The target is a DUF4864 domain-containing protein from Alphaproteobacteria.

Target sequence: MRSIILSLTLMLGLAAPLRADEDAQAVITAQIEAFLAQDVTRAYDYASPFIQQKFGSPEQFGAMVREGYPMVWRPSDVTFLEMREIAGRLWQGVRVVDTAGAGWIVDYEMIETPEGWRINGVTVRPAPDASV

Starting antibody Fv, numbered sequentially along its heavy (H:) and light (L:) chains: VH: EVQLVQSGAEVKKPGSSVKVSCKASGYTFRYYPISWVRQAPGQGLEWMGEIIVLSGRTYYAQKFQGRVTITADESTSTAYMELSSLRSEDTAVYYCARSNPFGFYHLEYWGQGTLVTVSS VL: NFMLTQPHSVSESPGKTVTISCTRSSGSILRNAVQWYQQRPGSAPTTVIYRDTERPSGVPDRFSGSIDSSSNSASLTISGLKTEDEADYYCQSVDASAYELVFGGGTKLTVL

Every structure and outcome here comes from computation, not from an assay.

## Step 1: L:A33R

L:Ala33, in CDR-L1, only grazes target Arg89. Is predicted binding enhanced by the L:A33R swap?

Result: No, it is greatly diminished, and the starting design remains the parent, the best so far. The variant cannot be placed reliably on the target. A long, positive side chain may crowd this spot or repel target Arg89.

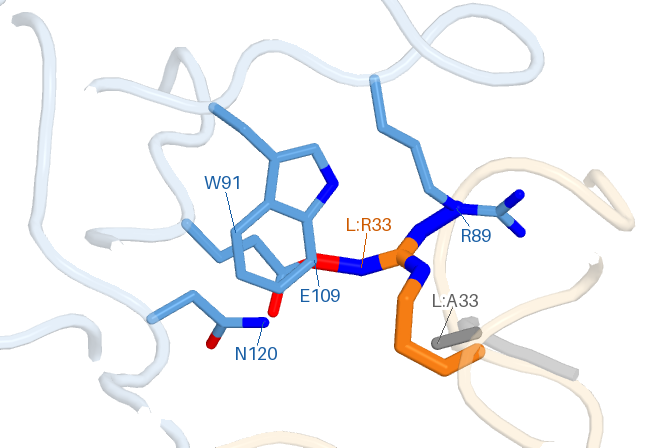
L:A33R, with the old side chain in gray, the new one in orange, and target Arg89, Trp91, Glu109 and Asn120 in blue. Dashes in these pictures mark polar contacts in a single prediction; only those that persist from model to model count as bonds in the text.

## Step 2: H:Y105E

H:Tyr105, in CDR-H3, rests against target Phe50. Does H:Y105E tend to improve or spoil modelled binding?

Result: It improves it greatly, and this variant becomes the parent. H:Glu105 keeps the contact and adds a salt bridge to target Lys54, the likely source of the gain. Elsewhere, CDR-H2 picks up target Gly56 and Gln60, while two CDR-L1 backbone hydrogen bonds to target Arg89 drop out.

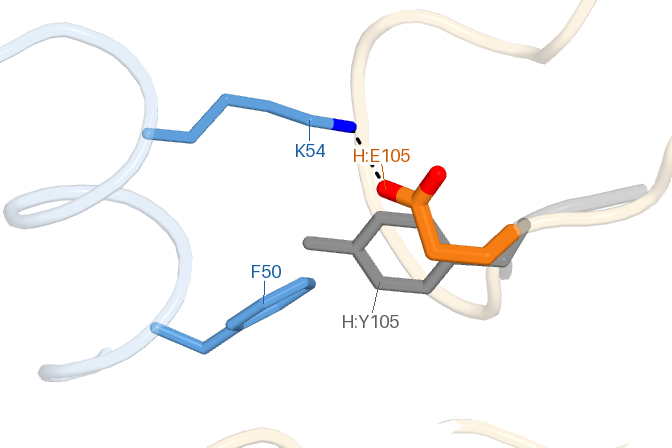
H:Y105E beside target Phe50 and Lys54.

## Step 3: H:N100W and L:S97L

The backbone of H:Asn100, in CDR-H3, hydrogen-bonds to target Lys54, and L:Ser97, in CDR-L3, brushes target Gln53. Does predicted binding survive H:N100W with L:S97L?

Result: Yes, about intact, and the parent stays. H:Trp100 keeps the bond, meets target Tyr69, Val122 and Thr123, and hydrogen-bonds to that valine's backbone. L:Leu97 finds no lasting partner. Either the extra contacts are worth little or the swaps offset each other.

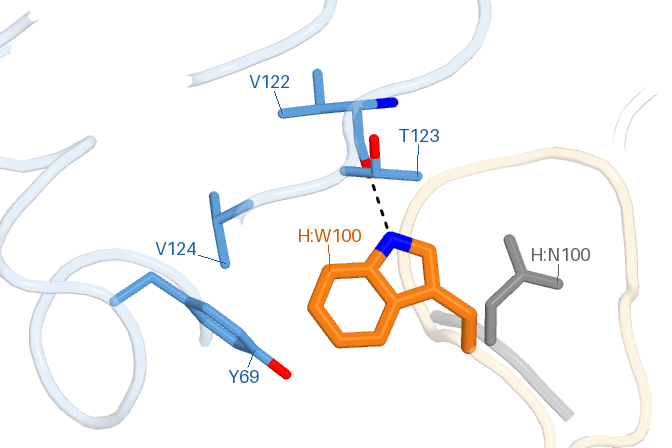
H:N100W with target Tyr69, Val122, Thr123 and Val124.

## Step 4: H:E105Q

H:Glu105 touches target Phe50 and pairs with target Lys54. Is H:E105Q expected to hold the target more firmly than the parent does?

Result: No, less firmly, so glutamate stays. H:Gln105 reaches both residues, but a hydrogen bond replaces the salt bridge. Since the two side chains are nearly the same shape, the missing charge probably explains the loss.

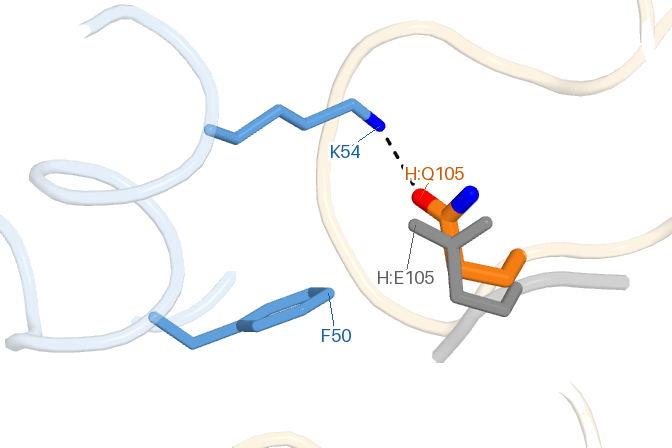
H:E105Q beside target Phe50 and Lys54.

## Step 5: H:Y31R and L:V94L

H:Tyr31, in CDR-H1, lies against target Met64, Glu67 and Gly68 and hydrogen-bonds to that glutamate's backbone. L:Val94, in CDR-L3, touches target Phe50. How do H:Y31R and L:V94L together alter recognition?

Result: Predicted recognition improves, and both swaps carry forward. The new residues keep those contacts except target Met64, which H:Pro101 now meets. Arginine may suit the nearby negative charge, and leucine may fit the aromatic ring better, but neither swap can be credited alone.

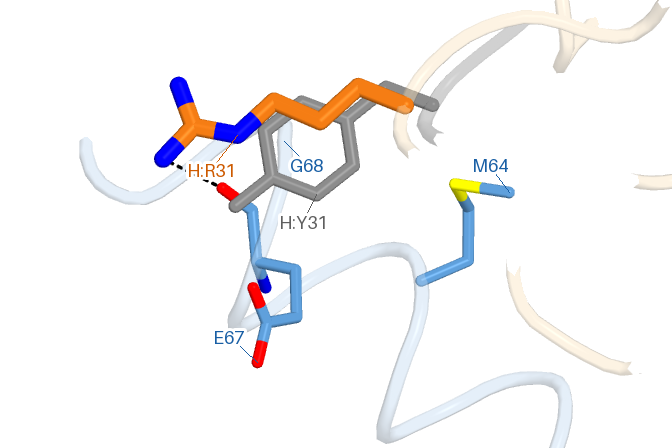
H:Y31R with target Met64, Glu67 and Gly68.

## Step 6: H:E105D

H:Glu105 still leans on target Phe50 and forms its salt bridge to target Lys54. Is computed binding enhanced by the shorter side chain of H:E105D?

Result: No, it is essentially unaltered, and the parent stays. H:Asp105 leaves the ring but keeps the bridge, suggesting that charge matters more here than length.

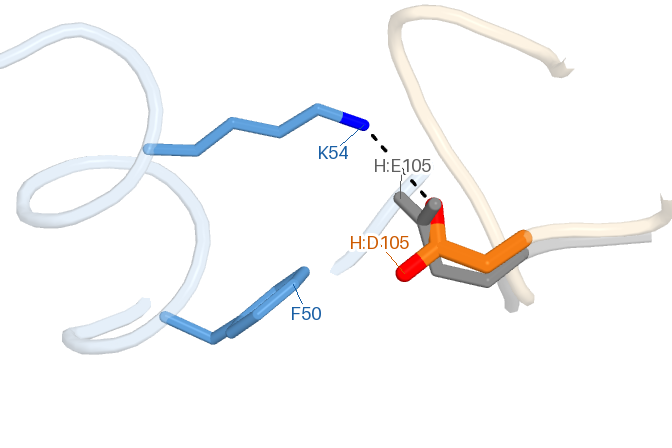
H:E105D beside target Phe50 and Lys54.

## Step 7: H:S55H

H:Ser55, in CDR-H2, sits against target Gln60. Does H:S55H tend to improve or spoil predicted binding?

Result: It seems to do neither, so serine stays. H:His55 adds contact with target Phe55 and L:Arg51 gains a salt bridge to target Asp107, while H:Arg57 loses a hydrogen bond to the backbone of target Lys54. These changes may balance out.

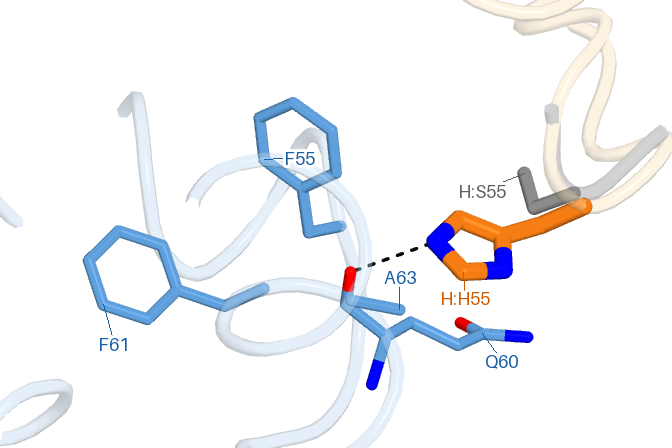
H:S55H with target Phe55, Gln60, Phe61 and Ala63.

## Step 8: H:E50M and L:Y99E

H:Glu50, in CDR-H2, just reaches target Lys54, while L:Tyr99, in CDR-L3, presses against target Phe50 and Lys54. Does modelled binding survive H:E50M with L:Y99E intact?

Result: No, it weakens sharply, and neither swap is kept. No dependable structure emerges to explain why. Removing a negative charge near the lysine could hurt, as could losing the tyrosine ring, and the new glutamate evidently does not compensate.

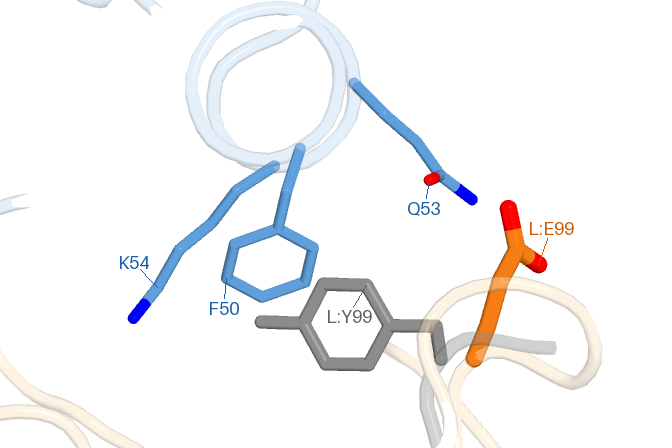
L:Y99E laid onto the parent's pose, with target Phe50, Gln53 and Lys54.

## Step 9: H:E105H and L:N32D

H:Glu105 contacts target Phe50 and pairs with target Lys54. In this parent, the backbone of L:Asn32, in CDR-L1, hydrogen-bonds to target Arg89. Are H:E105H and L:N32D predicted to leave the target more firmly bound?

Result: No, less firmly, and the parent stays. L:Asp32 keeps its backbone bond. H:His105 touches both of the glutamate's partners but trades the salt bridge for a hydrogen bond. That echoes step 4 and again points to charge, although the light-chain swap may contribute.

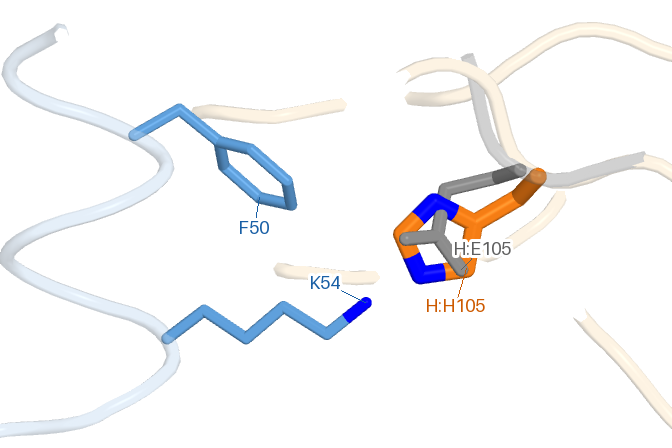
H:E105H beside target Phe50 and Lys54.

## Step 10: H:L54T

H:Leu54, in CDR-H2, lies along a target helix at Ala63, Met64 and Glu67. How does H:L54T alter recognition?

Result: Computed recognition is about unchanged, and leucine stays. H:Thr54 only skims target Gln60 and Glu67. Meanwhile, the backbone of H:Phe102 gains hydrogen bonds to target Tyr69 and Val122, which may make up for the lost packing.

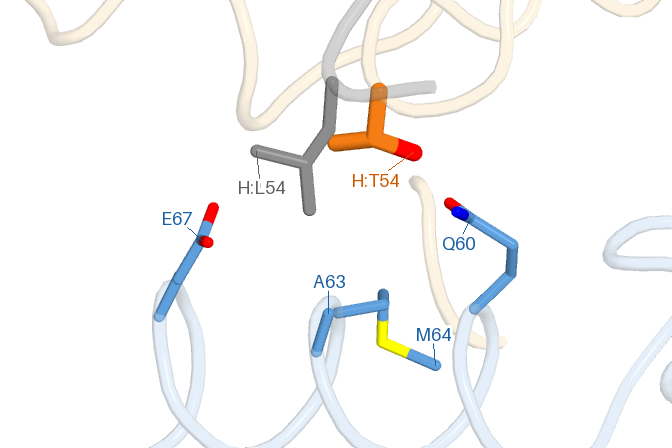
H:L54T with target Gln60, Ala63, Met64 and Glu67.

## Step 11: H:N100Q

H:Asn100 bonds to target Lys54 through its own backbone. Is predicted binding enhanced by H:N100Q?

Result: No, it is essentially unaltered, so the parent stays. H:Gln100 makes the same bond, as tryptophan does in step 3. A backbone contact plausibly asks little of the side chain.

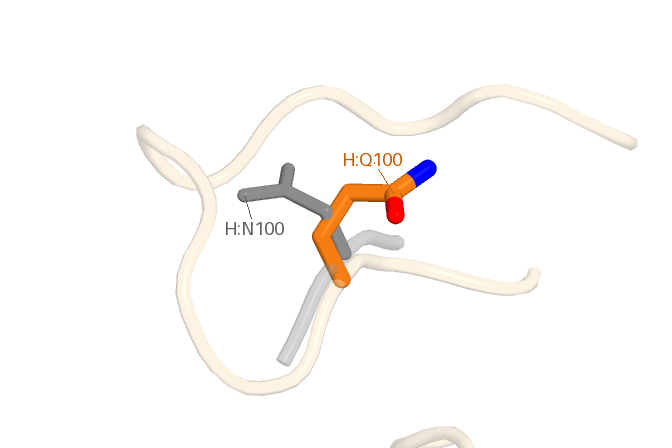
H:N100Q, with no target residue near enough to draw.

## Step 12: H:P33I

H:Pro33, in CDR-H1, makes glancing contact with target Lys54. Does H:P33I tend to improve or spoil modelled binding?

Result: It tends to improve it, and this variant becomes the parent. H:Ile33 also scarcely meets the lysine, so direct contact does not explain the gain. CDR-H3 may settle better: H:Pro101 reaches target Phe55, H:Phe102 bonds backbone to backbone with target Val122, and H:Phe104 meets target Glu109, though H:Asn100 loses its hydrogen bond.

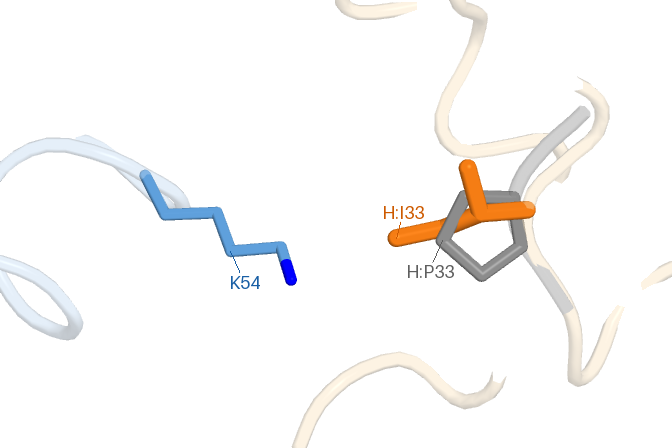
H:P33I beside target Lys54.

## Step 13: H:R31N

H:Arg31 rests on target Glu67 and Gly68 and hydrogen-bonds to that glutamate's backbone. Does predicted binding survive H:R31N?

Result: Yes, about intact, and arginine stays. H:Asn31 makes the same contacts, so a positive charge seems unnecessary here, which weakens the charge explanation for step 5.

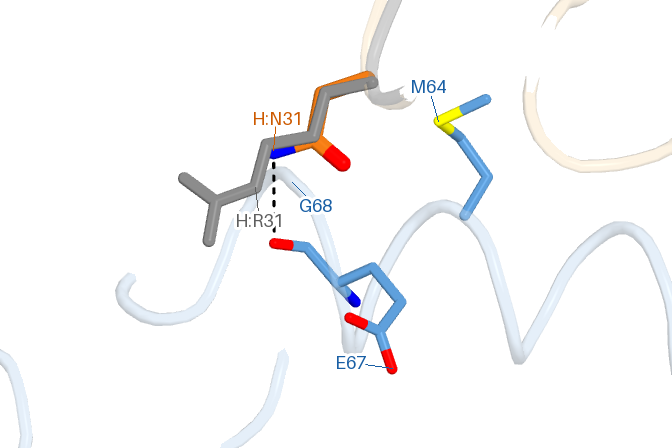
H:R31N with target Met64, Glu67 and Gly68.

## Step 14: H:L54A

H:Leu54 still covers target Ala63, Met64 and Glu67. Is H:L54A expected to hold the target more firmly than the parent does?

Result: No, less firmly, so leucine stays. H:Ala54 hardly reaches target Met64, and H:Ser55 and H:Phe104 lose contacts too, though others appear at H:Ile33 and H:Asn100. Since threonine is tolerated in an earlier parent, alanine may be too small, or may lack the compensation seen there.

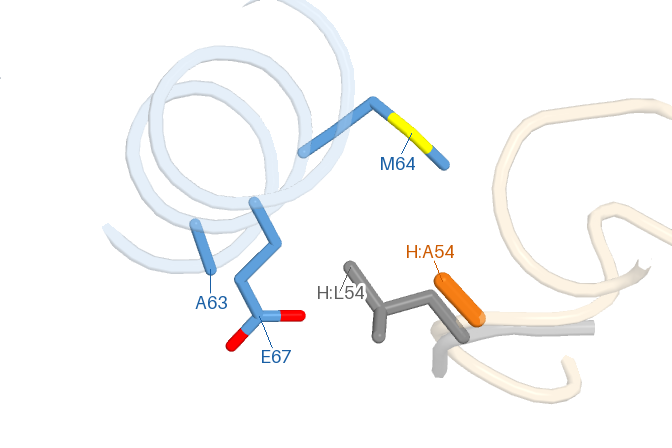
H:L54A with target Ala63, Met64 and Glu67.

## What this target wants

The best design comes from step 12. It carries H:Y31R, H:P33I, H:Y105E and L:V94L, has a confidently modelled interface, and is predicted to bind far better than the start.

Final sequence: VH: EVQLVQSGAEVKKPGSSVKVSCKASGYTFRRYIISWVRQAPGQGLEWMGEIIVLSGRTYYAQKFQGRVTITADESTSTAYMELSSLRSEDTAVYYCARSNPFGFEHLEYWGQGTLVTVSS VL: NFMLTQPHSVSESPGKTVTISCTRSSGSILRNAVQWYQQRPGSAPTTVIYRDTERPSGVPDRFSGSIDSSSNSASLTISGLKTEDEADYYCQSLDASAYELVFGGGTKLTVL

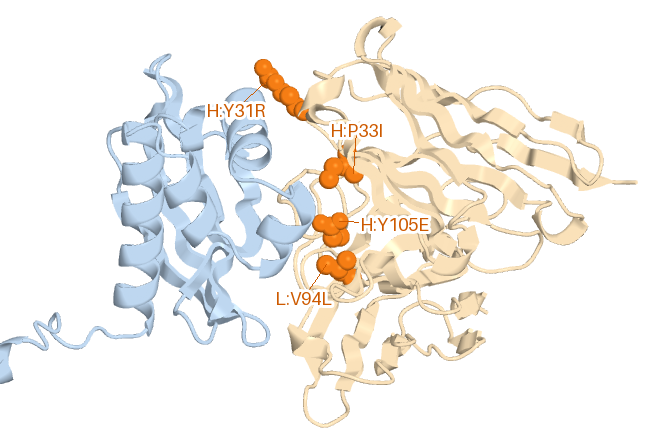
The final complex, with the target pale blue, the binder pale orange and side chains that differ from the start as orange spheres.

Most clearly, the predictions favor a negative side chain, glutamate or aspartate, at H:105 opposite target Lys54. They also favor isoleucine over proline at H:33, and H:Arg31 together with L:Leu94, although asparagine serves about as well at H:31. Leucine or threonine suits H:54, while larger residues at H:55 and H:100 bring no evident benefit.

Positions never swapped carry much of the modelled interface. Aromatic H:Phe102 fills a hydrophobic patch around target Phe55, Phe61, Met64 and Tyr69, and H:Phe104 lies against target Trp91. H:Arg30, L:Asp52 and L:Glu54 supply opposite charges for target Glu67, Arg89 and Arg84, respectively.

The predictions disfavor arginine at L:33, alanine at H:54, losing the charge at H:105, and combining H:E50M with L:Y99E beside target Lys54.